# Minibinder substitutions against an Actinomycetes nitroreductase

The target was a nitroreductase from Actinomycetes.

Target sequence: MNPLRATAVKIGSISWMPNYLPQIVKCDSALQKVTGGRLSLLDIATLPNVTIRVPGRSSGVMRTTRLLAVPDGDDWLIAGSYFGGPKMPQWVFNVRAADSVEISRHQRTWTAVPTELDGDDRADAWQKLRTVWPNFDLYEQRTDRRIPVFRLRPS

Starting binder sequence: EEEESEEERRRRRRRRREIEESMKLAKILYKKLLKKLAKFFRKQGGKFGKKELKKYKKFIRKFKRLYRKIKEHILEELEELEED

Predicted starting complex, target first:
């Protein structure tokens, strides 16, 4: 594992670190704004990531979210963990309602069809996710809600 | 006053090392971010307008505040460990 990623994993595993999640997210948003979307805290931690754009389920307003994302062939795997917090991230509901999402990475944009995984497909994707970010196992222990996992397949 | 068992001393030493490592790791990530931002800013060649520069300064202040809060929390854990 990359030393910077390993460092981020250890910090992210600290039991009280989720208390700072709102501030971390705000800092990351500011970093993305000042760098024109070229840098995110995920990049500093050497974590693979994408930006998704999807209409809000209720409002129809396009919502933009930067997420840790693990490549699997041409597909991308994402999870709605919110660091093991009890609240479901709003993007999960938007993705569930959408026929497709827009993905951006390294100044390229394309469309993908999301599939929410269950059963063996979810278990396989979870293994790939936790290989990149072991704290996903910790988040699963922290919350009673099932963490949703999606496969984003280019269309 | 109760004598601390060898197992308790060993556990305390492990916890102390973990806390100290967490501090060291937080500093490494903090410095890496600052280096990447400095490199990004140099690559733009001063093409930042006043709006971008203001956003950059605001981000730096927010990030330093977040780092300070995390650092203080780690120090509190260390102090609590030493009080035991």

All structures, and the effect of each substitution on binding, were inferred from computational predictions rather than measured.

1. The first mutant had phenylalanine in place of Leu66, and its predicted binding was reduced relative to the starting design, which served as the baseline. Leu66, on the binder's second helix, lay against Tyr20, Gln23, Ile24 and Cys27 of the target. The mutant could not be placed reliably on the target. Phenylalanine is also hydrophobic, so the difficulty may have been the size and flat shape of its ring. Leucine was kept.

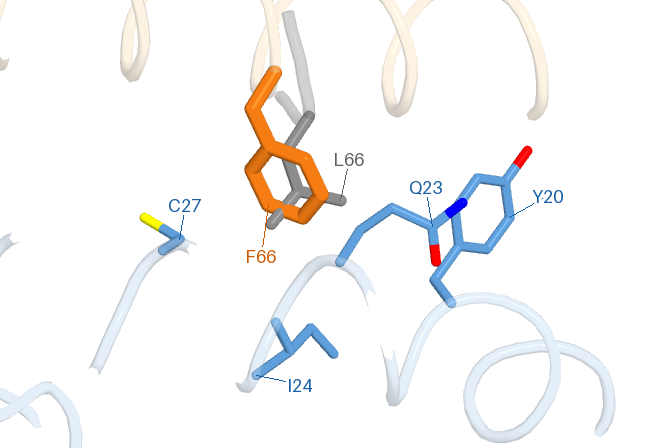
Phenylalanine in place of binder Leu66 beside target Tyr20, Gln23, Ile24 and Cys27, with the old side chain gray, the new one orange and the target's residues blue. Throughout, dashed lines are the polar contacts of just the one model drawn; the text goes by what most predictions agree on, which may be fewer bonds.

2. Per the model, tyrosine in place of Phe40 probably impaired recognition of the target. Phe40, on the binder's first helix, rested on the target's Thr35 and on Arg38 in the adjoining loop. With tyrosine, no dependable binding arrangement emerged. The two rings differ only by a hydroxyl, which may have lacked room or a hydrogen-bond partner. The baseline was unchanged.

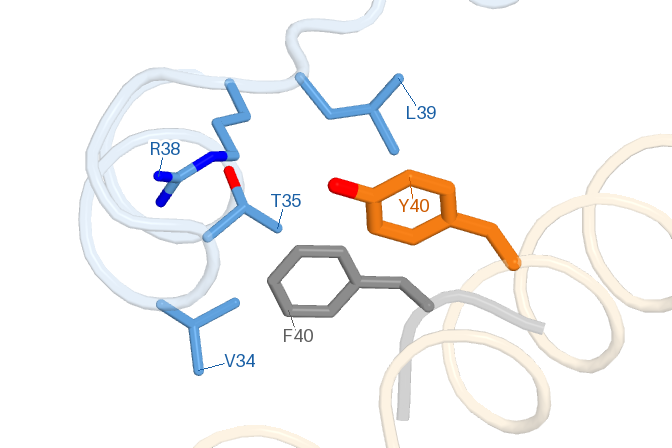
Tyrosine in place of binder Phe40, with target Val34, Thr35, Arg38 and Leu39.

3. Once methionine was introduced in place of Lys62, the design was predicted to bind much more tightly. The lysine, on the second helix, had only grazed the target's Cys27, whereas methionine settled against Lys26, Cys27 and Ala30. Binder Lys32 also gained a contact with target Ile44. A flexible, uncharged side chain probably covered this stretch of helix better, and may have relieved repulsion from the target's Lys26. This mutant became the baseline.

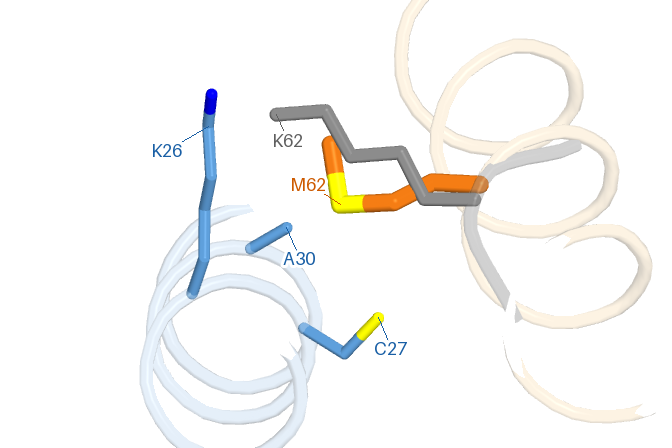
Methionine in place of binder Lys62, with target Lys26, Cys27 and Ala30.

4. Leucine in place of His73 was predicted to be highly detrimental to binding, relative to the new baseline. His73, on the second helix, had contacted the target's Trp16 and Tyr20 and formed a hydrogen bond to the latter. The mutant's position on the target was uncertain. Leucine offers neither a flat ring nor a polar side-chain atom, and either loss could have mattered. Histidine stayed.

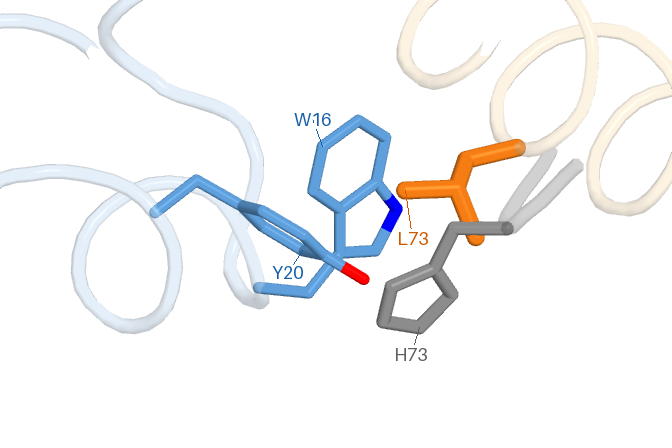
Leucine in place of binder His73, with target Trp16 and Tyr20.

5. The computed effect of tryptophan in place of Leu25, judged against the baseline, was a large reduction in binding. From the first helix, Leu25 had reached Thr7, Lys10 and Ile11 of the target. Tryptophan still met Thr7 and Lys10 but lost Ile11, the most hydrophobic of these partners. Its broad ring system probably could not sit where leucine had, and the substitution was dropped.

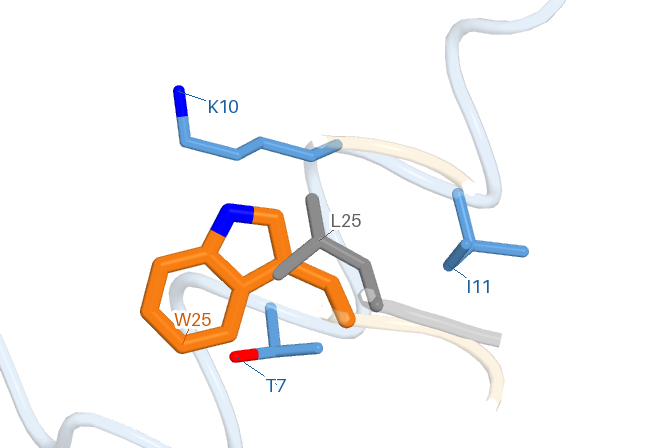
Tryptophan in place of binder Leu25, with target Thr7, Lys10 and Ile11.

6. According to the model, tryptophan in place of Phe40 probably impaired recognition severely. The original ring lay across the target's Thr35 and Arg38, where a helix gives way to a loop, and the mutant yielded no trustworthy complex to compare with it. Together with the tyrosine result, this suggested that the site had little room for a larger aromatic group. Phe40 was retained.

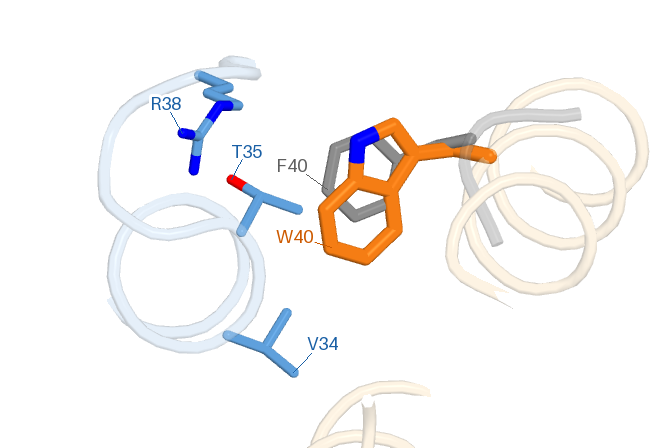
Tryptophan in place of binder Phe40, with target Val34, Thr35 and Arg38.

7. With tryptophan in place of Lys55, the design became a much weaker binder in the prediction. Lys55, on the second helix, had made only glancing contact with the target's Val34, and the mutant could not be positioned with any certainty. So slight a contact did not explain so large a loss, although a bulky ring might have crowded the edge of the interface. Lysine was kept.

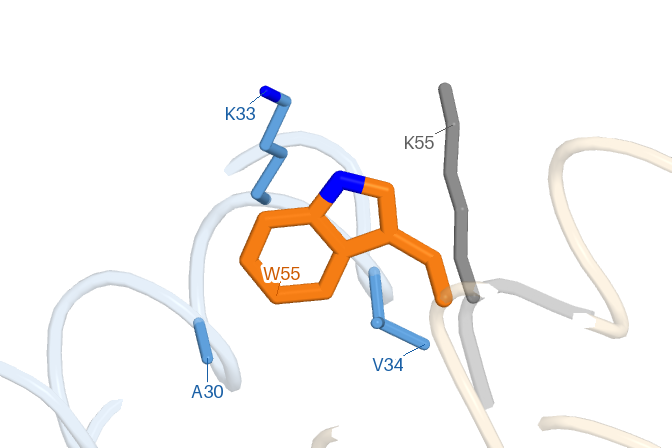
Tryptophan in place of binder Lys55, with target Ala30, Lys33 and Val34.

8. Tyrosine in place of Glu77 was expected to be very harmful to binding, compared with the baseline. Glu77, late in the second helix, both leaned on the target's Trp16 and formed a hydrogen bond with it. No reliable placement was found for the mutant. A carboxylate is a good hydrogen-bond acceptor, and a large, neutral phenol probably could not reproduce that interaction in the same space. The baseline stood.

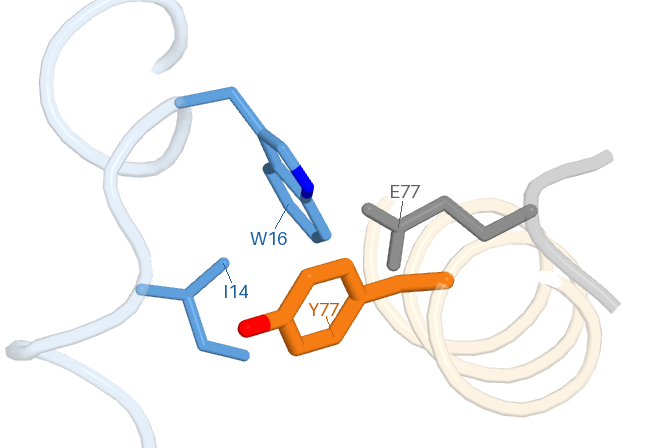
Tyrosine in place of binder Glu77, with target Ile14 and Trp16.

9. Tyrosine in place of Phe40 was tried again, now alongside Met62, and the modelled effect was a large reduction in binding. As before, a defined contact with the target's Thr35 and Arg38 gave way to an uncertain complex. The added packing at binder position 62 apparently did not make the hydroxyl acceptable, and phenylalanine remained.

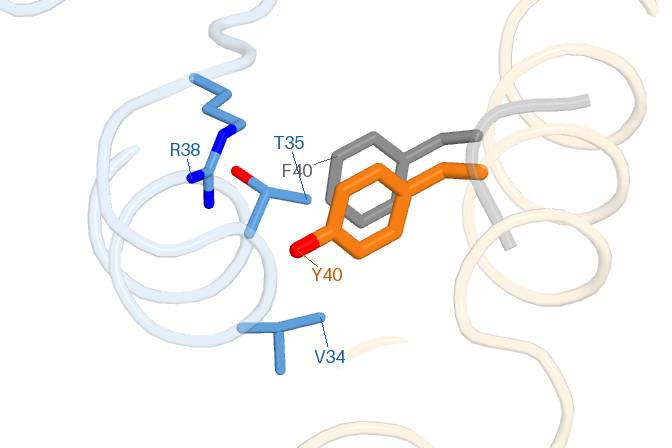
Tyrosine in place of binder Phe40, with target Val34, Thr35 and Arg38.

10. The model indicated that tyrosine in place of Phe59 probably impaired recognition greatly. Phe59, on the second helix, had covered the target's Cys27, Ala30 and Leu31, whereas tyrosine lay on Ala30 and Val34. Binder Leu33 and Phe63 gained contacts with target Leu31, while binder Ile70 lost its contact with target Tyr20. Burying a hydroxyl on this nonpolar patch was probably unfavorable. The mutant was set aside.

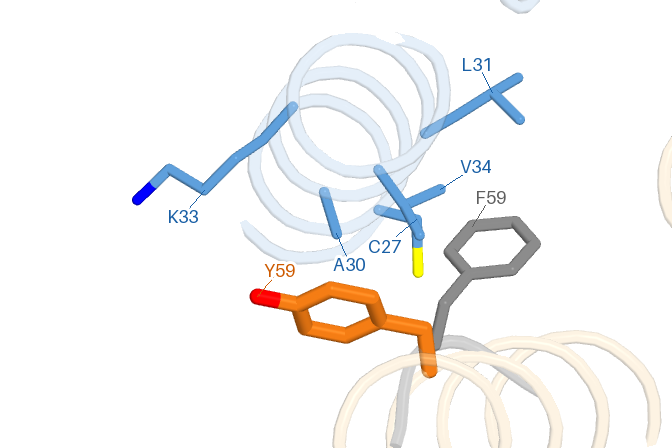
Tyrosine in place of binder Phe59, with target Cys27, Ala30, Leu31, Lys33 and Val34.

11. Once glutamate was put in place of Met62, predicted binding became far weaker. Methionine had lain along the target's Lys26, Cys27 and Ala30, but the glutamate mutant had no well-defined binding mode. A negative charge might in principle have paired with Lys26. However, both lysine and glutamate fared much worse than methionine, suggesting that nonpolar packing mattered more here than charge pairing. Met62 was kept.

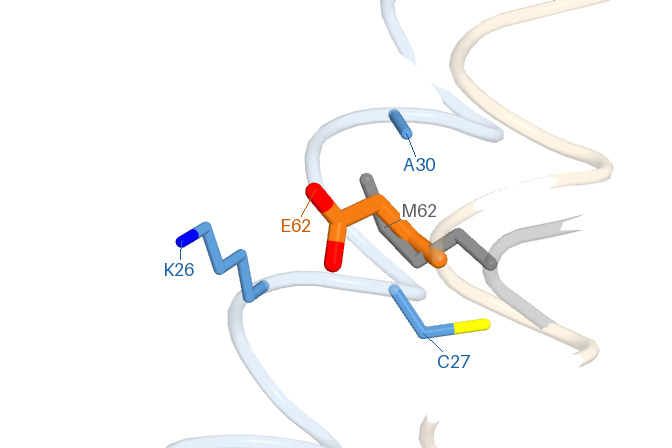
Glutamate in place of binder Met62, with target Lys26, Cys27 and Ala30.

12. Relative to the baseline, lysine in place of Leu25 was predicted to be strongly detrimental to binding. Leucine's partners on the target were Thr7, Lys10 and Ile11, while those of lysine could not be assigned with confidence. The substitution would have brought a positive charge close to both the like-charged Lys10 and the hydrophobic Ile11, a plausible cause of the loss. Leucine stayed.

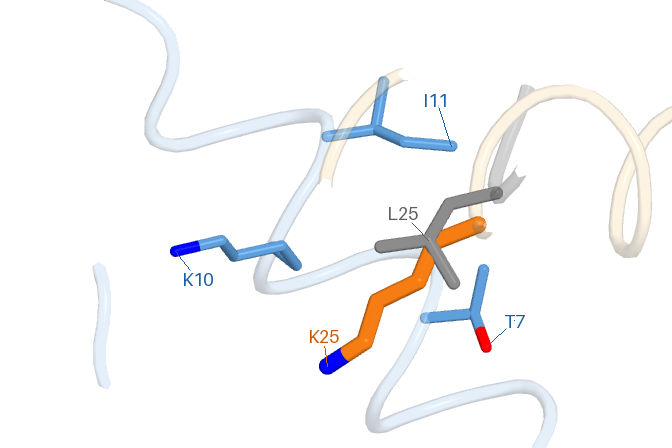
Lysine in place of binder Leu25, with target Thr7, Lys10 and Ile11.

13. The predicted effect of lysine in place of Phe40 was a steep fall in binding from the baseline. The ring that had rested on the target's Thr35 and Arg38 was gone, and the modelled complex was unreliable. Lysine may have been repelled by Arg38 while also offering less surface for packing. The substitution was not carried forward.

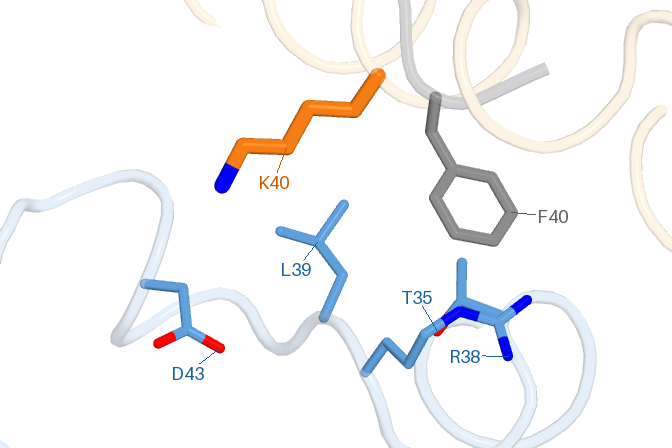
Lysine in place of binder Phe40, with target Thr35, Arg38, Leu39 and Asp43.

14. Per the model, valine in place of Leu33 probably enhanced recognition of the target by a wide margin. At this first-helix position, both side chains touched the target's Leu41 and Ile44, and the only other change was that binder Lys32 lost its contact with Ile44. The contacts therefore did not explain the gain, though the shorter side chain may have let the helices sit together more comfortably. This mutant, carrying Val33 and Met62, became the baseline.

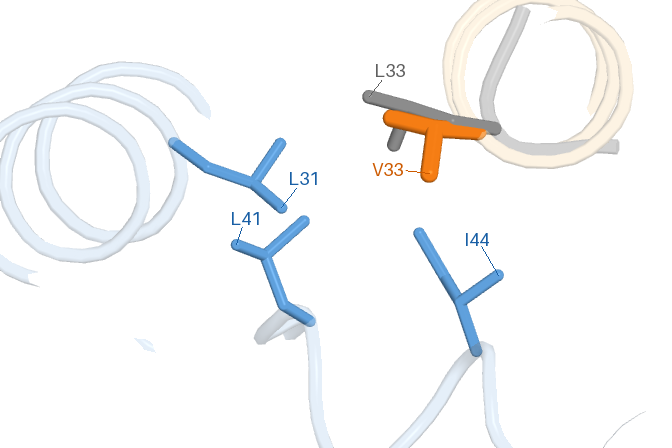
Valine in place of binder Leu33, with target Leu31, Leu41 and Ile44.

15. When tyrosine was introduced in place of Phe59 on this new baseline, the design was predicted to bind more weakly. This time the ring kept its contacts with the target's Cys27, Ala30 and Leu31. Elsewhere, binder Leu37 parted from target Leu31 and binder Lys55 from target Val34, while binder Lys32 regained target Ile44. Accommodating the hydroxyl on a nonpolar patch may have disturbed the neighboring packing. Phe59 was retained.

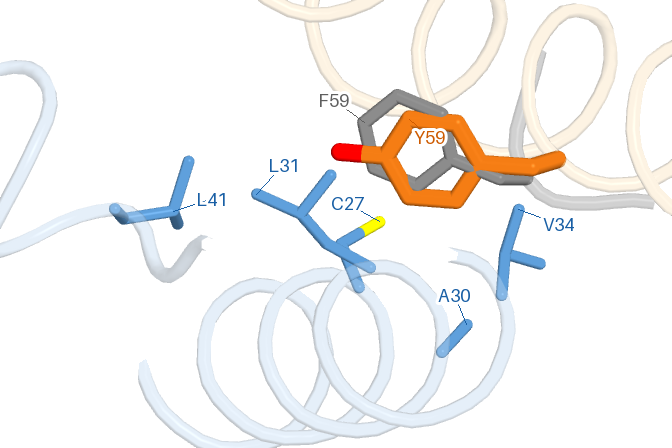
Tyrosine in place of binder Phe59, with target Cys27, Ala30, Leu31, Val34 and Leu41.

16. Tyrosine in place of Glu77, repeated with Val33 present, was expected to be highly detrimental to binding. The substitution removed the glutamate that was hydrogen-bonded to the target's Trp16, and again left the binder's placement in doubt. The same result on two baselines suggested that this polar contact was important in its own right. Glutamate was kept.

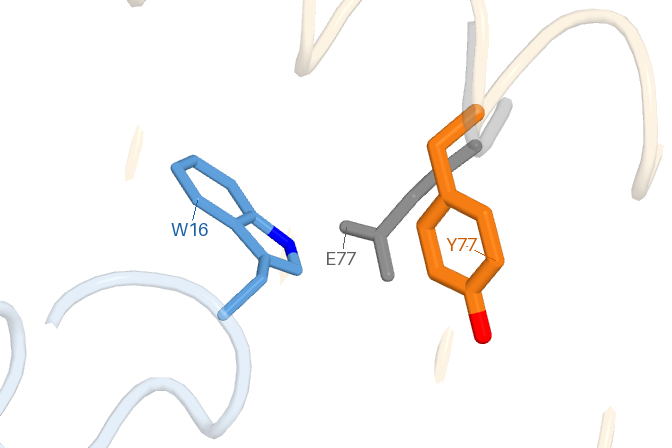
Tyrosine in place of binder Glu77, with target Trp16.

17. Judged against the baseline, tyrosine in place of His73 caused a large reduction in computed binding. Histidine had sat against the target's Trp16 and Tyr20, with a hydrogen bond to Tyr20, and the mutant gave no convincing complex. Tyrosine is aromatic and can form hydrogen bonds, yet it fared poorly, as leucine had. The site probably depended on histidine's compact ring and the placement of its nitrogens. His73 remained.

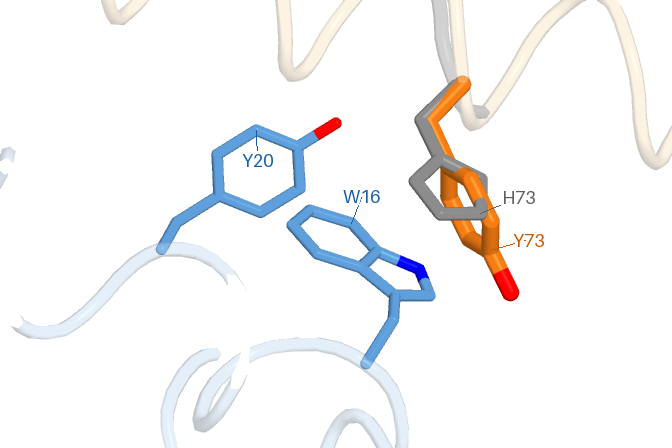
Tyrosine in place of binder His73, with target Trp16 and Tyr20.

18. In the model, alanine in place of Leu25 probably left recognition of the target about intact. Alanine kept the contacts with the target's Lys10 and Ile11, and although it no longer reached Thr7, binder Ile28 took over that contact. Set beside tryptophan and lysine, this suggested that an uncharged side chain able to fit against Ile11 mattered more than leucine's full bulk. With no clear gain, the baseline kept Leu25.

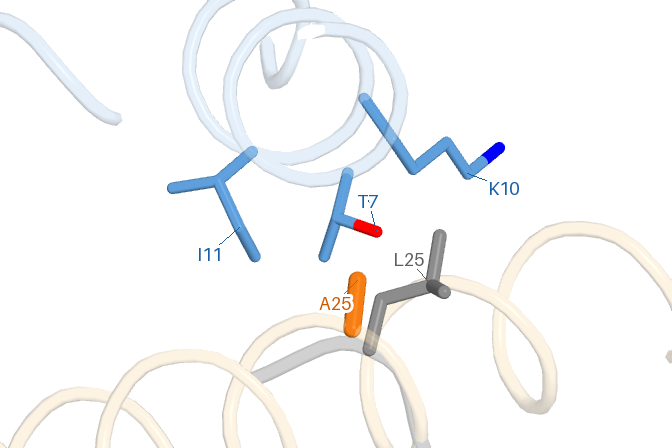
Alanine in place of binder Leu25, with target Thr7, Lys10 and Ile11.

The best design overall was mutant 14, with valine in place of Leu33 and methionine in place of Lys62. It was predicted to bind far better than the starting design, and its interface was modelled with confidence.

Final binder sequence: EEEESEEERRRRRRRRREIEESMKLAKILYKKVLKKLAKFFRKQGGKFGKKELKKYKKFIRMFKRLYRKIKEHILEELEELEED

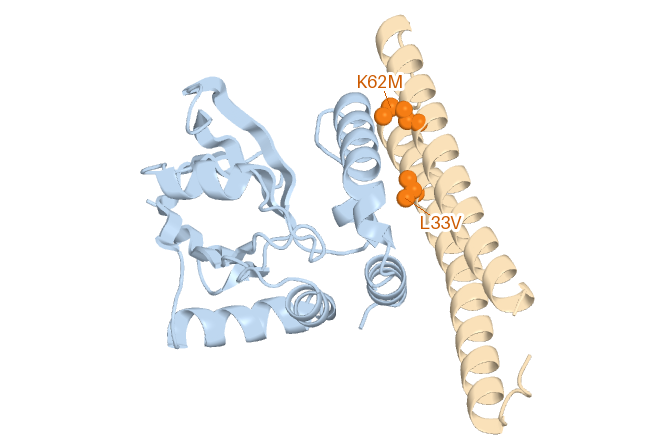
The whole final complex, with the target pale blue, the binder pale orange and the substituted side chains, Val33 and Met62, as orange spheres.

The predictions favored two binder helices laid along a mostly helical, largely hydrophobic face of the target. On the first helix, they preferred nonpolar side chains of limited size: leucine or alanine at position 25 against target Lys10 and Ile11, and valine over leucine at 33 against target Leu41 and Ile44. At position 40, facing target Thr35 and Arg38, phenylalanine did better than every alternative tried.

On the second helix, they favored phenylalanine at 59, methionine at 62 and leucine at 66, which formed a hydrophobic strip along the target from Tyr20 to Leu31. Beyond that strip, the preference turned polar, with binder His73 hydrogen-bonded to target Tyr20 and binder Glu77 to target Trp16. The binder's Leu29, Leu37, Ile70 and Ile74 added nonpolar contacts but were never varied, so their best side chains remained unknown.

The changes to avoid, by these predictions, were larger aromatic side chains at binder positions 25, 40, 55, 66, 73 and 77, a ring hydroxyl at 40 or 59, lysine at 25 or 40, either charge at 62, and loss of the hydrogen-bonding residues at 73 and 77. Throughout, the modelled target favored a close fit of size and polarity over added bulk.